# Reshaping a nanobody's interface with a helix-hairpin-helix protein

The target is a Pseudomonadota protein containing a class 1 helix-hairpin-helix DNA-binding motif, and the sequence used may be just one domain of it.

Target sequence: MASTRERASTREKTSTTNKAPTKKTLKAVKVNQATWQELAQSLPGIGEKRARAIVDYRKKNGKFKKADDLLNIPGIGEKILREMKPYLKI

Starting nanobody: QVQLQESGGGLVQAGDSLRLSCAASGRTISDYNVGWFRQAPGKEREFVAGIQRGSGTTHYADFVKGRFTISRDNVKNTVYLQMNSLKPEDTAVYYCAAAERVYYFDRPEQYNYWGQGTQVTVSS

Folding the sequences together gives this model.
Amino acid sequence: MASTRERASTREKTSTTNKAPTKKTLKAVKVNQATWQELAQSLPGIGEKRARAIVDYRKKNGKFKKADDLLNIPGIGEKILREMKPYLKI
Amino acid sequence: QVQLQESGGGLVQAGDSLRLSCAASGRTISDYNVGWFRQAPGKEREFVAGIQRGSGTTHYADFVKGRFTISRDNVKNTVYLQMNSLKPEDTAVYYCAAAERVYYFDRPEQYNYWGQGTQVTVSS
Repeated sequence: MASTRERASTREKTSTTNKAPTKKTLKAVKVNQATWQELAQSLPGIGEKRARAIVDYRKKNGKFKKADDLLNIPGIGEKILREMKPYLKI
Repeated sequence: QVQLQESGGGLVQAGDSLRLSCAASGRTISDYNVGWFRQAPGKEREFVAGIQRGSGTTHYADFVKGRFTISRDNVKNTVYLQMNSLKPEDTAVYYCAAAERVYYFDRPEQYNYWGQGTQVTVSS
């Protein structure tokens, strides 16, 4: 019986876990629910390292309530925050 | 640069309440993460409570056990620490501290601006 679909799904998750998504989408992302992969794919200026920091921050410190809360994330300054705001849903 | 001034310390008896204030000047306090730390003689500074910039999410050290409450009054540009059911072991100099970015609220090295401290002494 073919488990190719499961291996392909696992391969997509596993073989790309150490690589950021190769193509960014520019649609809005829910910052409090998204995975790090979805954040990196959707938010300009946000790669794997920053996306993981966003997820870790909300786990430790609670959900984001305003876009400015993201300024606590290393590497996210006002310039990057301004650029990502149109793609950010809280 | 933000400047911080603590007030409200003093000598009280075990079981009493005390309210500390951390008044900010030069900048708007709600743009900063603010923490309260304390230091007893011969001990390292330890985290007491923190309030996050933006959201105002609060964080407490385990020893607080619901006895202390941190709050922010943006009109007065002040952060408060309400301390109830005080114990002699709460005796320390209390410091407020602020930073534009804090990832680990309980780490004093993440805070850039510090007040001078206010003494709290709790007698039995």

The site spans target residues Ala53 to Glu78. Helices present Tyr57, Lys60, Asn61, Asn72 and the acidic Asp68, Asp69 and Glu78, while loops contribute Lys65, Lys66 and Pro74. The nanobody approaches mainly through its CDR2 and CDR3 loops. Numbering is sequential along each chain and follows no antibody scheme.

All structures and binding outcomes here come from computation, not measurement. Each candidate is built from, and compared with, the parent sequence, meaning the best design so far.

## 1. Gly54Lys

Gly54 in CDR2 has no consistent contact with the target. Replacing it with lysine is predicted to stabilize the complex, and the substitution is kept.

Lys54 lies against target Asp68 and forms a salt bridge with Glu78, so a positive charge probably suits this acidic patch. Nearby, binder Gln52 and Ser55 gain hydrogen bonds to target Asp69 and Lys66, respectively.

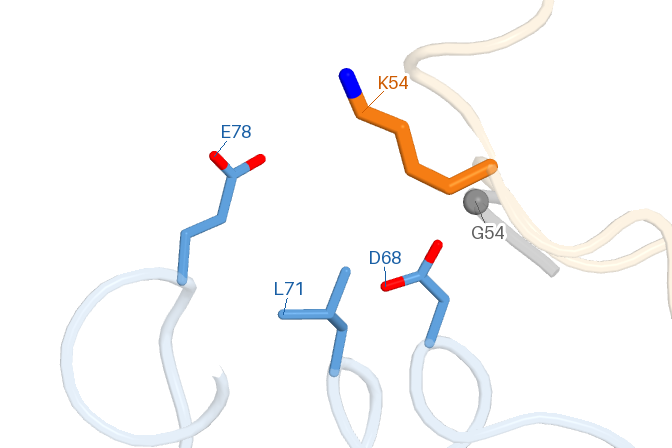
Gly54Lys, with the old binder laid onto the new pose, shows the old residue in gray, the new in orange and target Asp68, Leu71 and Glu78 in blue. Throughout, dashed lines are the polar contacts of just the one model drawn; some don't hold up in repeat predictions, and the text doesn't count them.

## 2. Ser55His

Ser55 in CDR2 sits against target Lys66 and Asp68 and hydrogen-bonds to Lys66 and Asp69. Histidine here is predicted to destabilize the complex severely.

No reliable binding arrangement emerges. A ring may be too bulky for the space serine occupies.

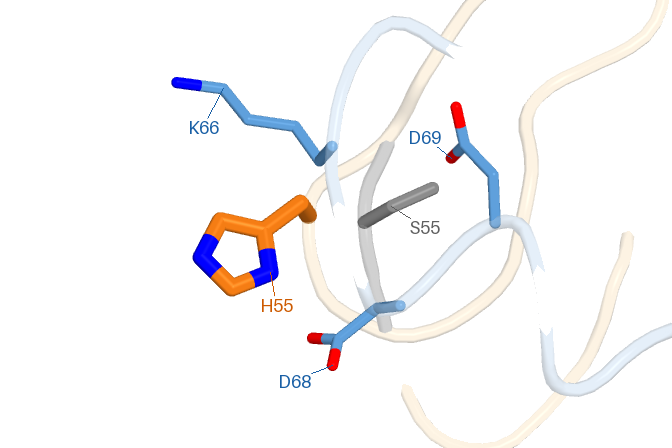
Ser55His is shown beside target Lys66, Asp68 and Asp69.

## 3. Val102Thr

Val102 in CDR3 hydrogen-bonds through its backbone to target Asn72. Threonine, similar in shape but polar, is predicted to destabilize the complex greatly.

The backbone bond survives, but binder Gln52 loses its hold on target Asp69. Valine's nonpolar side chain may help position the loops, though its own contact does not explain the result.

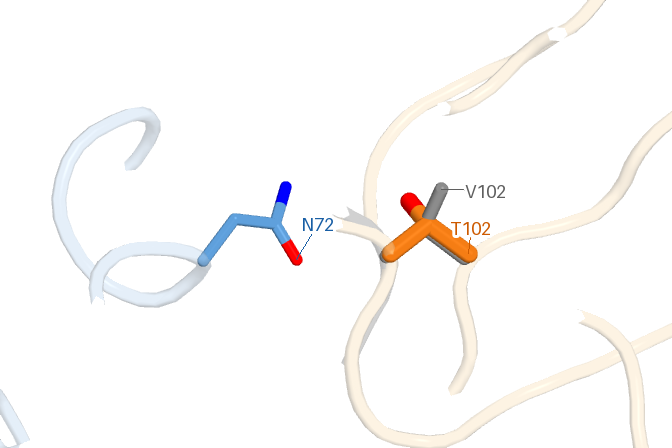
Val102Thr is shown with target Asn72.

## 4. Tyr103Phe

Tyr103 in CDR3 rests on target Tyr57 and Pro74 and hydrogen-bonds to the backbone of Ala53 and Tyr57. Phenylalanine, which lacks the hydroxyl, is predicted to stabilize the complex and joins the parent sequence.

Phe103 nestles against target Asp56, Tyr57 and Pro74, keeping a backbone bond to Asn61. Perhaps the hydroxyl's bonds do not repay the cost of removing it from water.

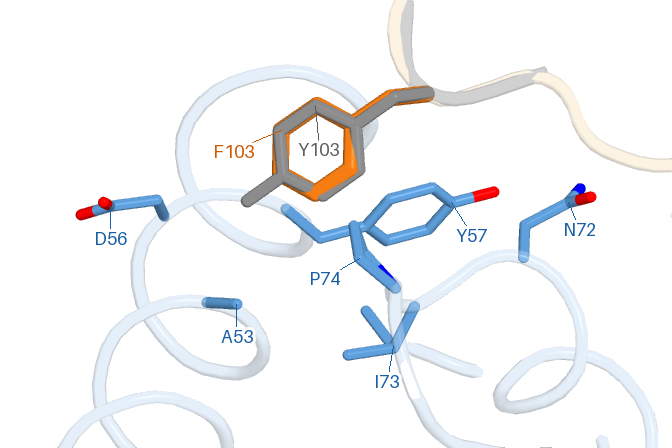
Tyr103Phe appears among target Ala53, Asp56, Tyr57 and Pro74.

## 5. Thr57Gln

Thr57 in CDR2 touches target Asp69 and hydrogen-bonds to it. The prediction for glutamine is a strongly destabilized complex.

Gln57 lies against target Lys65 instead, and binder Ser55 loses contacts with target Lys66 and Asp68. Threonine's short reach and hydroxyl seem well matched to this spot.

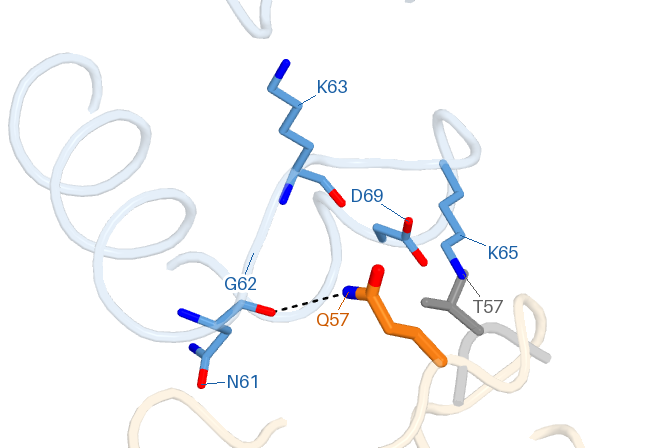
Thr57Gln appears near target Asn61, Lys65 and Asp69.

## 6. Ser55Asn and Tyr104Trp

Ser55 contacts target Lys66, Asp68 and Asp69, while Tyr104 in CDR3 leans on target Lys60. Together, asparagine and tryptophan are predicted to destabilize the complex sharply.

The nanobody cannot be placed reliably, and neither substitution can be singled out, although the result fits a need for serine at position 55.

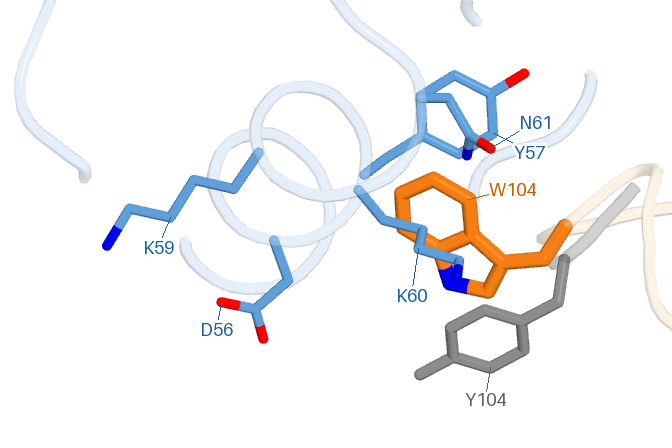
Tyr104Trp, laid onto the earlier design's pose, is shown with target Tyr57, Lys60 and Asn61.

## 7. Lys54Arg and Arg101Gly

Lys54 pairs with target Glu78. Arg101 in CDR3 hydrogen-bonds to the target backbone at Leu71, Ile73 and Ile76. Changing them to arginine and glycine is predicted to destabilize the complex.

Arg54 preserves the salt bridge and packing, whereas Gly101 only grazes target Asn72. The lost backbone bonds are the likelier cause, though neither change is tested alone.

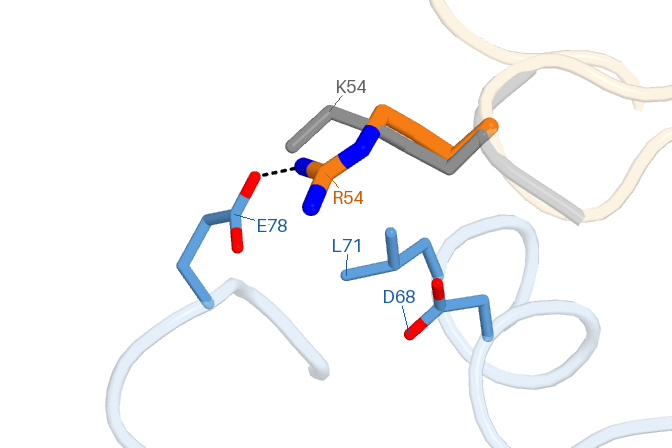
Lys54Arg is drawn with target Asp68, Leu71 and Glu78.

## 8. Gln52Ile

Gln52 in CDR2 hydrogen-bonds to target Tyr57. Swapping in isoleucine is predicted to destabilize the complex.

Ile52 touches target Asp69, but its side chain cannot hydrogen-bond. A hydrocarbon beside a carboxylate is probably a poor exchange for that polar link.

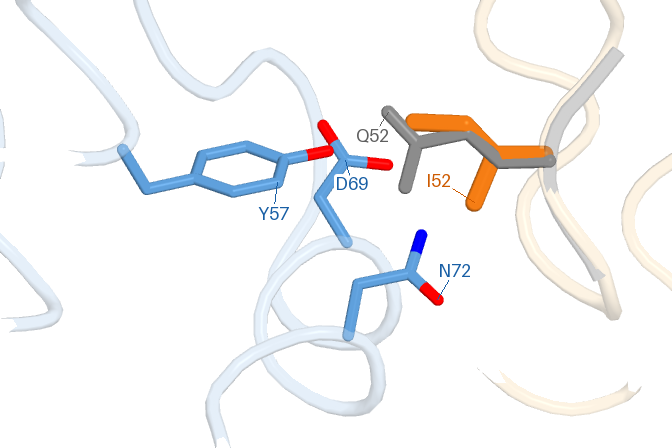
Gln52Ile is drawn with target Tyr57, Asp69 and Asn72.

## 9. Val102Asn

Val102, whose backbone bonds to target Asn72, becomes asparagine. The complex is predicted to be heavily destabilized.

That bond persists, while binder Arg101 slips off target Pro74. As with threonine, the contacts explain little, and a polar side chain may disturb the loop's shape.

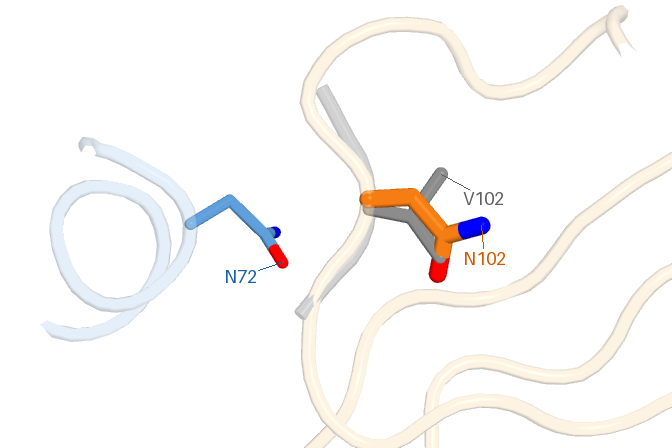
Val102Asn appears beside target Asn72.

## 10. Tyr104Met

Tyr104 lies along target Lys60. Methionine in its place is predicted to destabilize the complex.

Met104 reaches the same lysine, but a flexible chain may cover its hydrocarbon stem less well than a flat ring does.

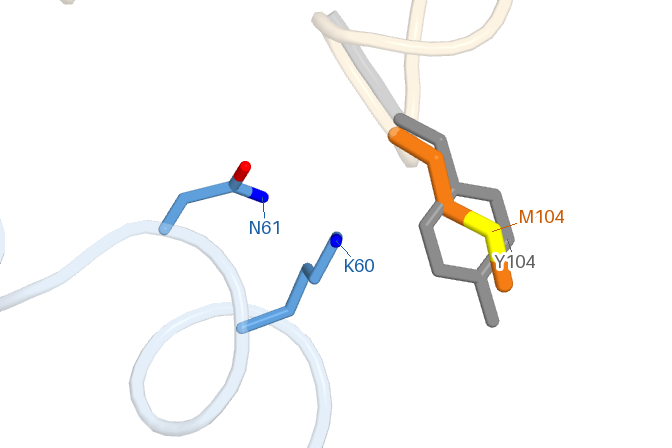
Tyr104Met appears with target Lys60 and Asn61.

## 11. Arg101Lys and Phe105Trp

Arg101 bonds to the target backbone and touches Asn72 and Pro74, while Phe105 in CDR3 rests on target Tyr57. Lysine and tryptophan together are predicted to stabilize the complex, and both are carried forward.

Lys101 retains the bonds to target Leu71, Ile73 and Ile76, whose backbone carbonyls plausibly suit a compact positive group. Trp105, whose ring has an NH donor, hydrogen-bonds to target Tyr57 and contacts Asn61. Either substitution, or both, could account for the gain.

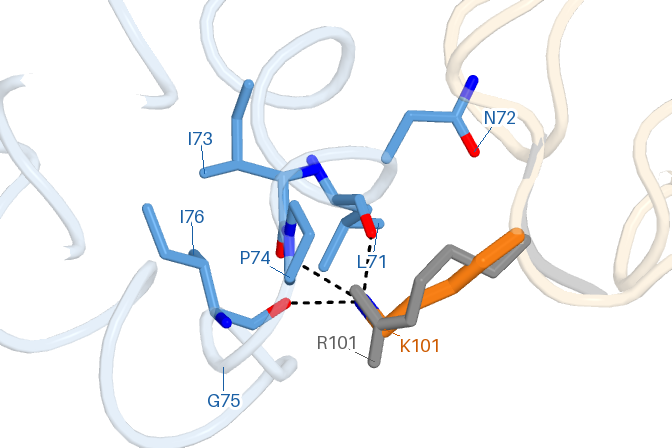
Arg101Lys is shown with the target segment from Leu71 to Ile76.

## 12. Val102Pro

Proline replaces Val102, the backbone partner of target Asn72. This is predicted to destabilize the complex substantially.

Pro102 merely brushes target Tyr57 and Asn72, and binder Arg53 loses its salt bridge to target Glu78. Proline lacks a backbone NH and constrains the chain, which likely explains why the Asn72 bond disappears.

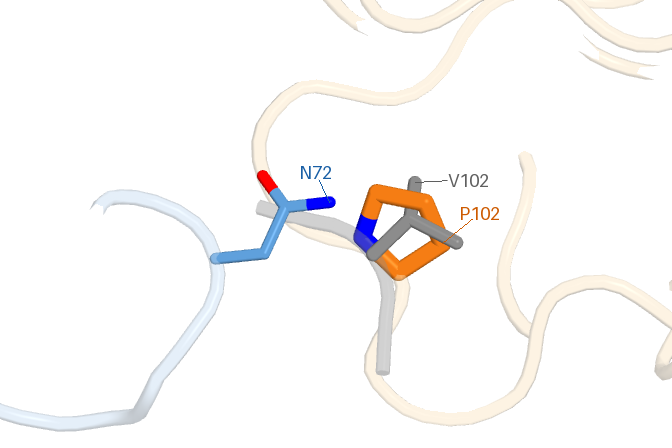
Val102Pro is drawn next to target Asn72.

## 13. Thr57Val and Val102Ile

Thr57 touches target Lys65 and bonds to Asp69, and Val102 bonds to target Asn72. With valine and isoleucine in their places, a large destabilization of the complex is predicted.

There is no dependable structure to inspect. The missing hydroxyl at position 57, the extra bulk at 102, or both may be responsible.

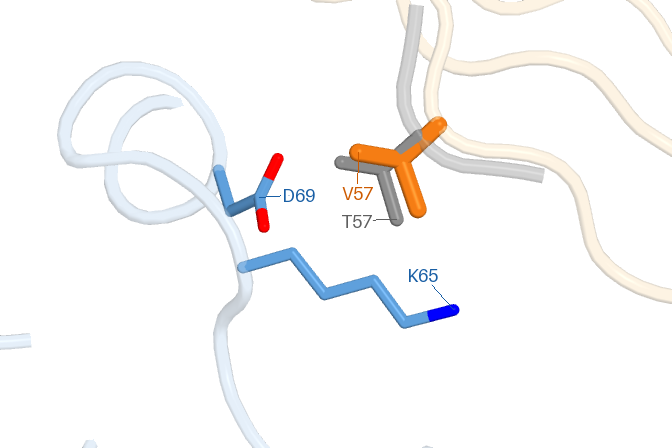
Thr57Val is shown with target Lys65 and Asp69.

## 14. Ser55Ile and Thr57Asn

Ser55 and Thr57 each hydrogen-bond to target Asp69. Exchanging them for isoleucine and asparagine is predicted to destabilize the complex severely.

The binding geometry is uncertain. The effects cannot be separated, but they agree with earlier hints that this stretch favors small hydroxyl side chains.

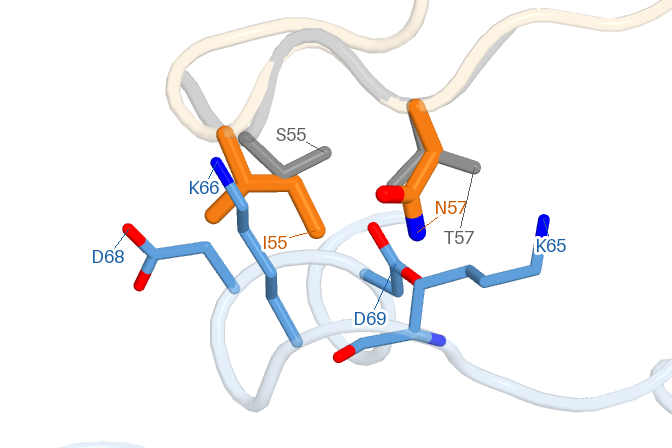
Ser55Ile and Thr57Asn, laid onto the earlier design's pose, appear with target Lys65, Lys66, Asp68 and Asp69.

## 15. Tyr104Leu

Tyr104, resting against target Lys60, becomes leucine. The substitution is predicted to destabilize the complex.

Like methionine, leucine keeps the contact, suggesting that a nonpolar surface alone does not replace tyrosine.

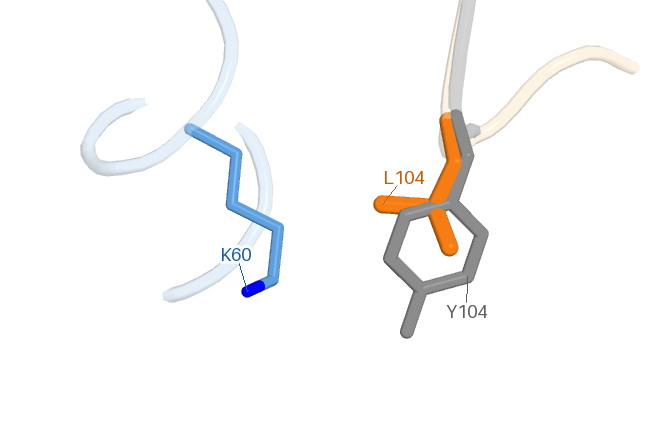
Tyr104Leu is drawn beside target Lys60.

## 16. Trp105Tyr

Trp105 hydrogen-bonds to target Tyr57 and touches Asn61. Tyrosine is predicted to leave the complex greatly destabilized.

Tyr105 still meets target Asn61 but lacks the Tyr57 bond, and binder Gln52 loses contact with target Asp69. Tryptophan's shape probably places its donor where tyrosine cannot.

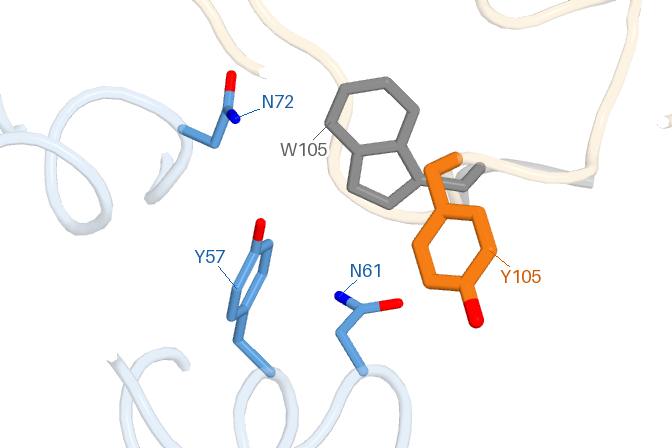
Trp105Tyr appears with target Tyr57, Asn61 and Asn72.

## The resulting design

Candidate 11 is the best overall. Its substitutions, Gly54Lys, Arg101Lys, Tyr103Phe and Phe105Trp, are together predicted to stabilize the complex greatly relative to the start, and its interface is modelled with confidence.

Final sequence: QVQLQESGGGLVQAGDSLRLSCAASGRTISDYNVGWFRQAPGKEREFVAGIQRKSGTTHYADFVKGRFTISRDNVKNTVYLQMNSLKPEDTAVYYCAAAEKVFYWDRPEQYNYWGQGTQVTVSS

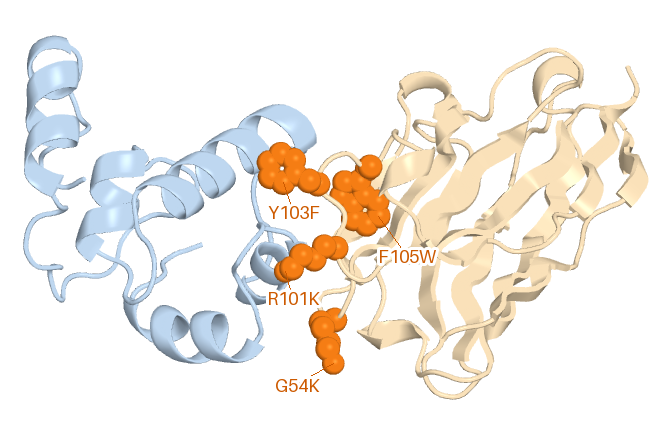
The whole final complex shows the target in pale blue, the binder in pale orange and the side chains that differ from the start as orange spheres.

## What this target wants

In CDR2, the predictions favor a positive residue at position 54, facing target Asp68 and Glu78. They also favor polar Gln52 and the small hydroxyl residues Ser55 and Thr57 around target Asp69.

In CDR3, they favor a positive donor at 101 for the target backbone, valine at 102, phenylalanine at 103 and tyrosine at 104. Tryptophan at 105, introduced alongside Lys101, supplies a hydrogen bond to target Tyr57.

The predictions argue against enlarging binder positions 55 or 57, making 52 nonpolar, removing the side chain at 101, putting polar residues or proline at 102, using aliphatic residues at 104, and exchanging Trp105 for tyrosine.